Let's begin with the surface our nanobody covers on its target, 6-carboxy-5,6,7,8-tetrahydropterin synthase. It combines stretches of helix with neighboring loops, and mixes hydrophobic side chains with charged ones.

Here is the target: MYEVRVEADFVAAHFLTDYHGKCERLHGHNYRVLAHAQGTELDEGGMLFDFGILKKALREVCAQLDHRNLNDFSFFNGNPSAERIAEFIFTEIKKLSPDCPLVAVDVYETPTSRARFYQENRLVLKS

And here is the starting nanobody: QVQLQESGGGLVQAGGSLRLSCAASGNVEFIYRLGWYRQAPGKEREFVAAITRYGSTKYADSVKGRFTISRDNAKNTVYLQMNSLKPEDTAVYYCASSSLYYWGQGTQVTVSS

Numbering runs sequentially along each chain, not by an antibody scheme. Everything you will hear is computational: both structures and outcomes come from prediction, not from an assay.

In the starting model, the binder's CDR1 lies against the target's helical Ile53, Lys56, Ala57 and Glu60 and reaches an acidic loop carrying Asp43, Glu44 and Asp50. CDR2 meets that same loop, while CDR3 sits by the target's Pro98 and Asp99. Every mutation is in the binder, and each variant is compared with the baseline, the best design so far.

## Variant 1: CDR2 and CDR3

The way I see it, p.Ala50Gln, p.Arg53Gly, p.Ser97Ile and p.Ser98Asn together are a large predicted loss for binding. Three of these positions only graze the target, but the binder's Ser97 hydrogen-bonds to the target's Asp99, which an isoleucine side chain cannot do. That may matter, though the variant has no reliable pose and I cannot single out one mutation.

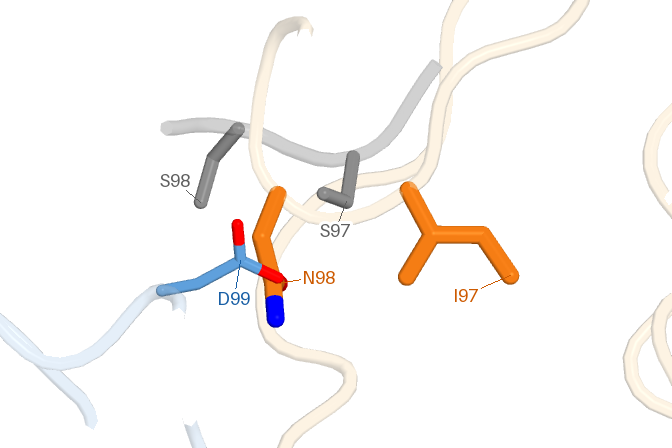
Here p.Ser98Asn and p.Ser97Ile are laid onto the earlier pose near the target's Asp99, with old side chains gray, new ones orange and target residues blue. These views use one predicted model apiece and draw its polar contacts as dashes; the text counts only contacts that most of the models share.

## Variant 2: all three loops

Predicted binding, given p.Tyr32Gln, p.Thr52Arg and p.Tyr101Ser, drops. In the baseline, Tyr32 hydrogen-bonds to the target's Asp43 and rests on Met47, Asp50 and Ile53, while Thr52 meets the target's Glu44 and Tyr101 its Pro98. The new complex is too uncertain to show which change costs most.

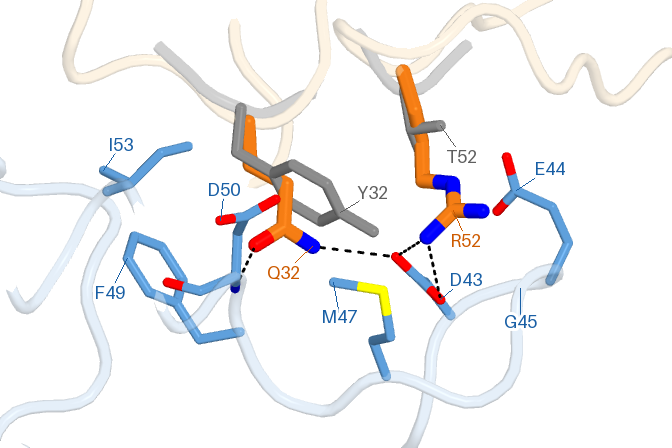
We see p.Tyr32Gln and p.Thr52Arg with the target's Asp43, Glu44, Met47 and Asp50.

## Variant 3: position 30

Relative to the baseline, p.Phe30Ser greatly weakens the modelled association. The binder's Phe30 nestles among the target's Ile53, Lys56, Ala57, Glu60, Leu96 and Ser97. Serine yields no trustworthy pose, and I infer that this patch needs a large hydrophobic side chain to cover it.

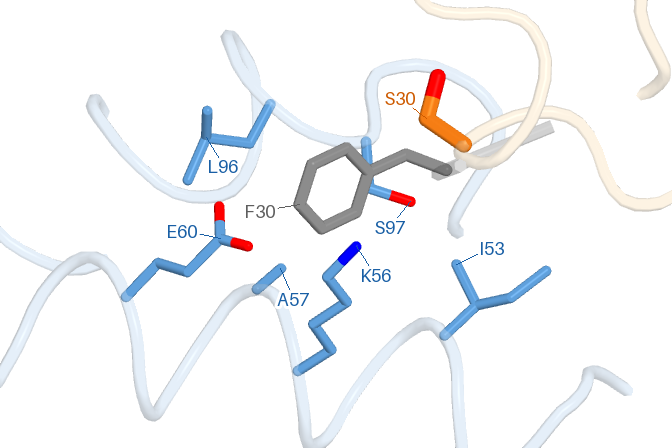
This is p.Phe30Ser among the target's Ile53, Lys56, Ala57 and Leu96.

## Variant 4: position 99

Next, p.Ser99Pro: a probable severe impairment, by prediction. The binder's Ser99 hydrogen-bonds to the target's Asp99 through both backbone and side chain. Proline has no amide hydrogen and restricts the backbone, which may explain why no convincing pose emerges.

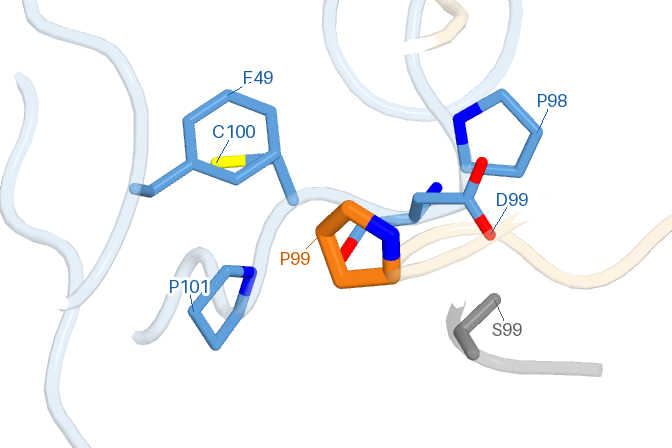
The earlier pose carries p.Ser99Pro beside the target's Pro98 and Asp99.

## Variant 5: two loops' worth of tyrosines and one more

Introducing p.Tyr32His, p.Tyr54Arg and p.Tyr101Ala increases the binder's predicted affinity. His32 keeps the hydrogen bond to the target's Asp43, trades Met47 and Ile53 for Phe49, and adds a hydrogen bond to the Asp50 backbone. Arg54 still leans on the target's Met47, but forms a salt bridge with Asp50 where tyrosine made a hydrogen bond. Ala101 still touches the target's Pro98.

Hydrogen-bond donors and positive charge plausibly suit this acidic loop, though this variant cannot divide the credit. All three mutations enter the baseline.

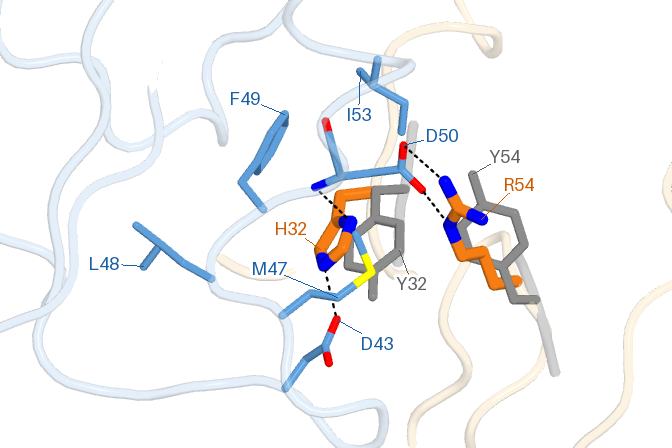
Here p.Tyr32His and p.Tyr54Arg appear with the target's Asp43, Met47, Phe49 and Asp50.

## Variant 6: CDR1 and CDR2

As I read the model, p.Phe30Val, p.Thr52Lys and p.Arg54Asn are a heavy loss for binding. Valine shrinks the side chain covering the hydrophobic patch, lysine replaces a threonine now resting on the target's Asp43, and asparagine cannot form a salt bridge with Asp50. Without a dependable pose, any of them could be responsible.

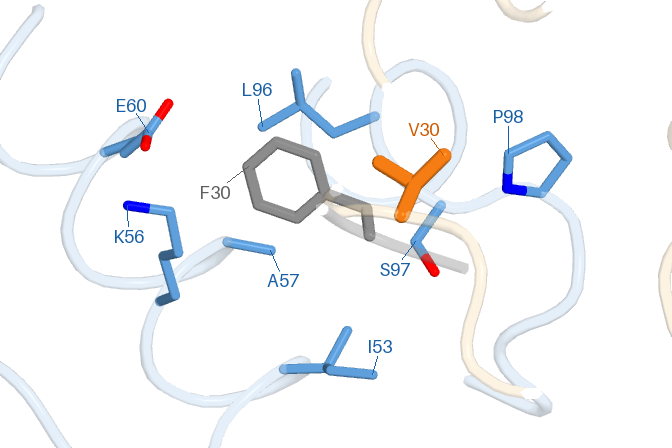
On the earlier pose, p.Phe30Val faces the target's Ile53, Ala57 and Leu96.

## Variant 7: position 50

Computed binding, given p.Ala50Asn, drops. Alanine brushes the target's Glu44, while asparagine makes no lasting contact. The binder's Ser56 gains a hydrogen bond to the Glu44 backbone, but His32 and Thr52 let go of the target's Asp43, and Arg33 loses its salt bridge to Glu44. The cost appears to come through the neighbors.

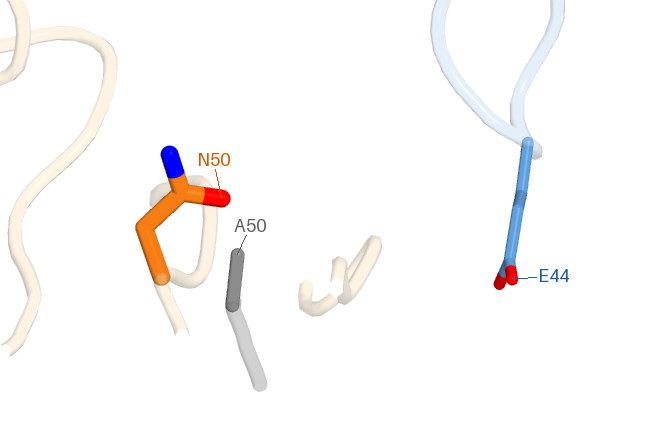
This view shows p.Ala50Asn and the target's Glu44.

## Variant 8: positions 53, 58 and 101

Against the baseline, p.Arg53Tyr, p.Lys58Asn and p.Ala101Val sharply weaken the predicted association. Beforehand, Arg53 skims the target's Ile53, Lys58 lies against Glu44, and Ala101 against Pro98. Removing a positive charge beside a glutamate could hurt, but no credible pose is available to check that.

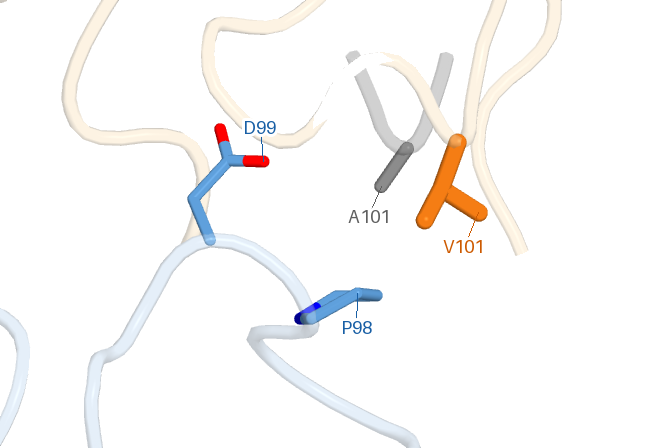
Here is p.Ala101Val by the target's Pro98 and Asp99.

## Variant 9: CDR1 and CDR3

Now p.His32Tyr, p.Ser98Leu and p.Ala101Tyr: a probable impairment in the model. Leu98 turns a faint contact with the target's Asp99 into packing and a backbone hydrogen bond, Tyr101 stays on Pro98, and the binder's Ser56 bonds to the target's Gly45 backbone. However, Tyr32 lacks histidine's bond to the target's Asp50 backbone, and Arg33 parts from Glu44. Those losses may outweigh the additions.

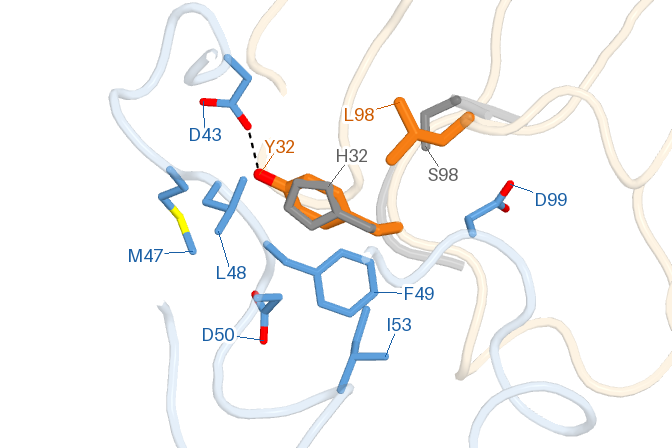
We see p.His32Tyr and p.Ser98Leu with the target's Asp43, Asp50, Ile53 and Asp99.

## Variant 10: positions 29, 50 and 57

Introducing p.Glu29Leu, p.Ala50Tyr and p.Thr57Lys leaves predicted affinity about unchanged. Leu29 rests on the target's Lys56 as glutamate did, and position 57 remains marginal. Tyr50 reaches the target's Asp43 and hydrogen-bonds to the Glu44 backbone, and Ala101 gains a backbone bond to Asp99, but Arg33 loses its salt bridge. These changes may cancel, and we keep the baseline.

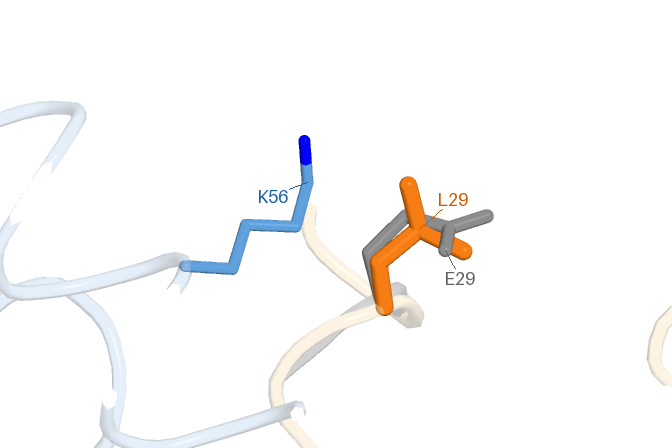
This is p.Glu29Leu beside the target's Lys56.

## Variant 11: positions 33, 53 and 99

To my eye, p.Arg33Lys, p.Arg53Tyr and p.Ser99His are a predicted loss for binding. Lys33 does not sustain arginine's salt bridge to the target's Glu44 here. His99 replaces serine's hydrogen bonds to the target's Asp99 with a bond to that residue's backbone. Tyr53 settles on the target's Ile53, apparently without compensating.

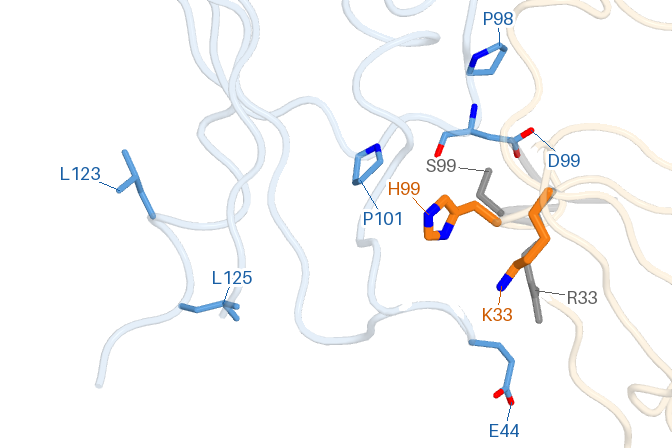
Here p.Ser99His and p.Arg33Lys are drawn with the target's Glu44, Pro98 and Asp99.

## Variant 12: position 29

Modelled binding, given p.Glu29Asp, stays level. The shorter acid lies against the target's Lys56 just as before. Leucine did too, so this contact seems undemanding. The baseline keeps glutamate.

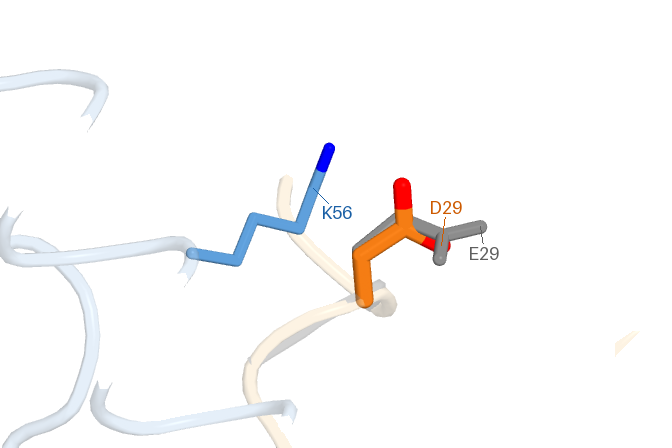
The view shows p.Glu29Asp next to the target's Lys56.

## Variant 13: position 54

Relative to the baseline, p.Arg54Glu weakens the computed association. The salt bridge to the target's Asp50 and the packing on Met47 disappear, and a negative charge now sits near both Asp43 and Asp50. Repulsion probably adds to the cost of the lost contacts.

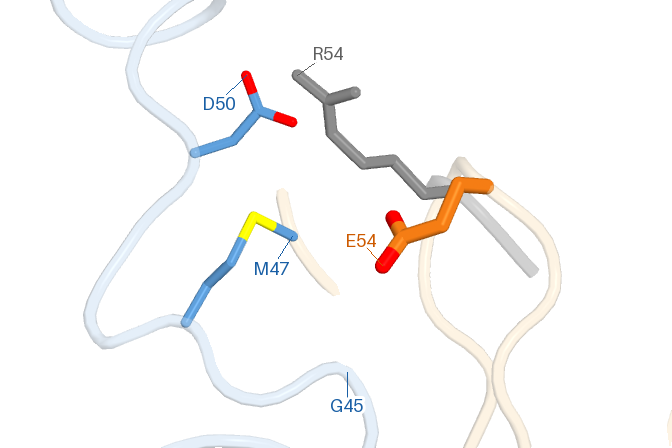
Here p.Arg54Glu faces the target's Gly45, Met47 and Asp50.

## Variant 14: position 99

Then p.Ser99Lys: a probable wash, by prediction. Serine's side-chain hydrogen bond goes, but lysine keeps the backbone bond and packing with the target's Asp99, and Ala101 adds a backbone bond there. Set beside proline and histidine, which both give up that backbone bond, this suggests that the main chain matters more than the hydroxyl. Serine stays.

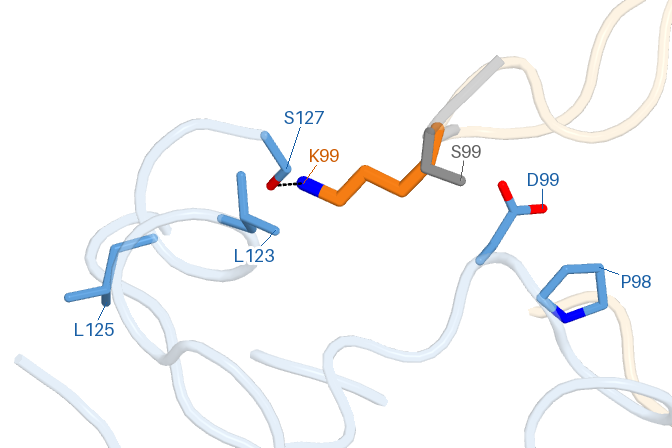
We see p.Ser99Lys near the target's Pro98 and Asp99.

## Variant 15: position 100

Introducing p.Leu100Phe increases predicted affinity. Both side chains make only glancing contact with the target's Asp99, so the contacts do not explain the result. Phe100 joins the baseline.

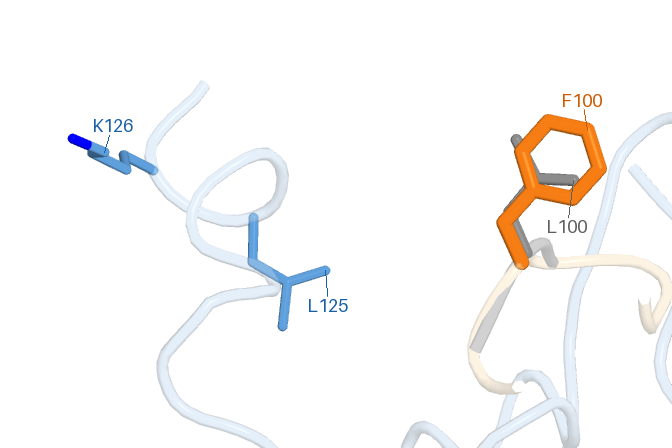
This is p.Leu100Phe with the target's Leu125 and Lys126.

## Variant 16: position 57

The way I see it, p.Thr57Val is a predicted non-event for binding. Swapping a hydroxyl for a methyl changes little at a position that hardly reaches the target's Glu44 either way. We keep threonine.

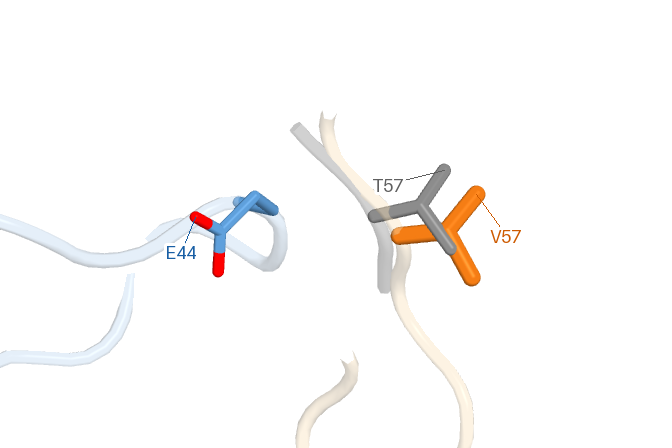
Here is p.Thr57Val near the target's Glu44.

## Variant 17: position 33 and CDR2

Predicted binding, given p.Arg33Lys, p.Ala50Pro, p.Thr52Asn and p.Arg53Ser, rises. In the current baseline, neither Arg33 nor Ala50 holds a stable contact. Now Lys33 forms a salt bridge with the target's Glu44, and Pro50 presses against it. Asn52 adds a hydrogen bond to the target's Asp43, Ser53 leaves Ile53 to hydrogen-bond with Asp50, and the binder's His32 picks up the target's Met47.

Short polar side chains seem to fit well against these carboxylates. Lys33 made no such bridge in variant 11, so its neighbors probably matter. All four mutations go forward as a group.

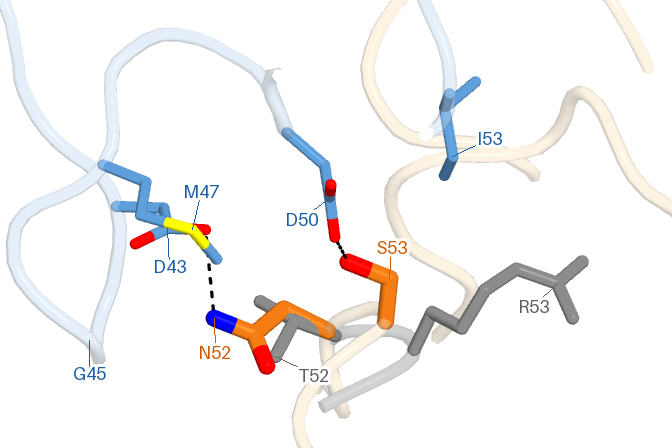
Here p.Thr52Asn and p.Arg53Ser appear with the target's Asp43, Asp50 and Ile53.

## Variant 18: position 101

Compared with the baseline, p.Ala101Pro greatly weakens the modelled association. Position 101 leaves the target's Pro98, the binder's Ser97 loses its hydrogen bond to Asp99, and Ser99 loses its backbone bond there. CDR1 makes new contacts instead: Ile31 with the target's Pro98, His32 with Asp99, and Glu29 through a salt bridge with Lys56. I infer that proline disturbs CDR3 and shifts the binder's seating.

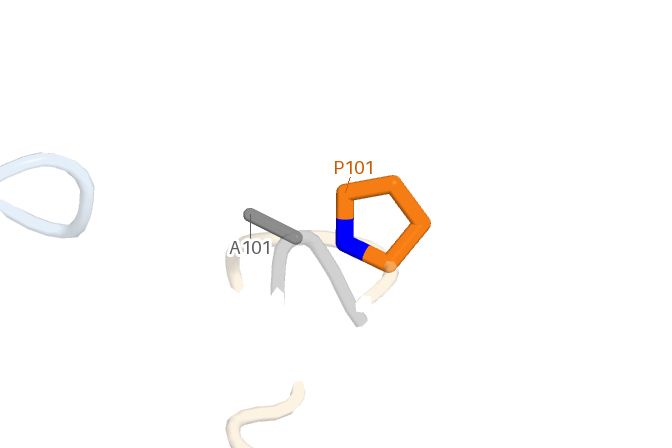
For p.Ala101Pro, the old binder is laid onto the new pose, with no target residue close enough to draw.

## Variant 19: position 32

Consider p.His32Tyr alone: a probable impairment in the model. Tyrosine keeps the hydrogen bond to the target's Asp43 and adds packing on Ile53, but loses the bond to the Asp50 backbone. The binder's Lys33 and Pro50 also release the target's Glu44, and Asn52 stops packing on Asp43. The larger ring may displace its neighbors, so histidine stays.

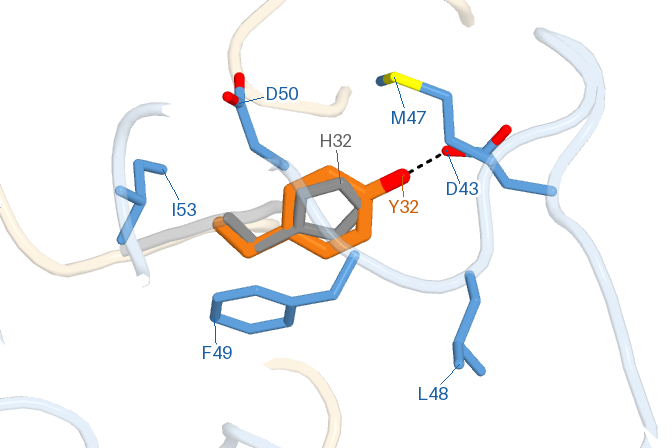
We see p.His32Tyr among the target's Asp43, Met47, Phe49, Asp50 and Ile53.

## The resulting design

The best design is variant 17, which carries p.Tyr32His, p.Arg33Lys, p.Ala50Pro, p.Thr52Asn, p.Arg53Ser, p.Tyr54Arg, p.Leu100Phe and p.Tyr101Ala. It is predicted to bind far better than the start, although its modelled interface is only moderately certain.

Here is its sequence: QVQLQESGGGLVQAGGSLRLSCAASGNVEFIHKLGWYRQAPGKEREFVAPINSRGSTKYADSVKGRFTISRDNAKNTVYLQMNSLKPEDTAVYYCASSSFAYWGQGTQVTVSS

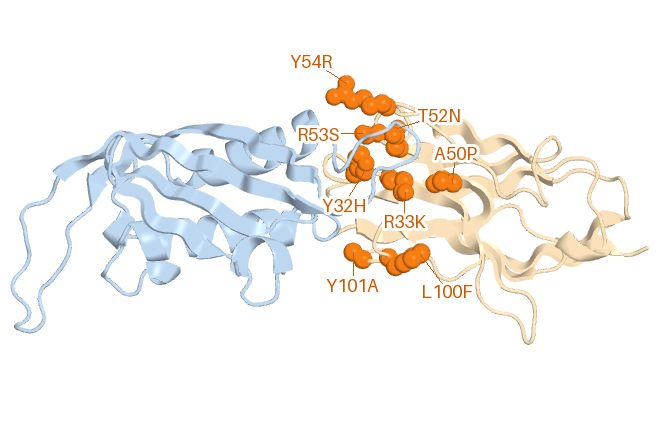
The whole final complex shows the target in pale blue and the binder in pale orange, with side chains that differ from the start as orange spheres.

So what does this target want? On its hydrophobic patch around Ile53, Ala57 and Leu96, the predictions favor a large hydrophobic side chain, the binder's Phe30. On its acidic loop they favor donors and positive charge: histidine over tyrosine at binder position 32, arginine over glutamate at 54, and Lys33, Pro50, Asn52 and Ser53 as a set. At the target's Pro98 and Asp99, they favor a CDR3 that keeps the backbone hydrogen bond from binder position 99, along with Phe100 for reasons the contacts leave open.

Binder positions 29 and 57 look tolerant. The predictions argue against a small residue at 30, asparagine at 50, an acid at 54, and proline at 99 or 101.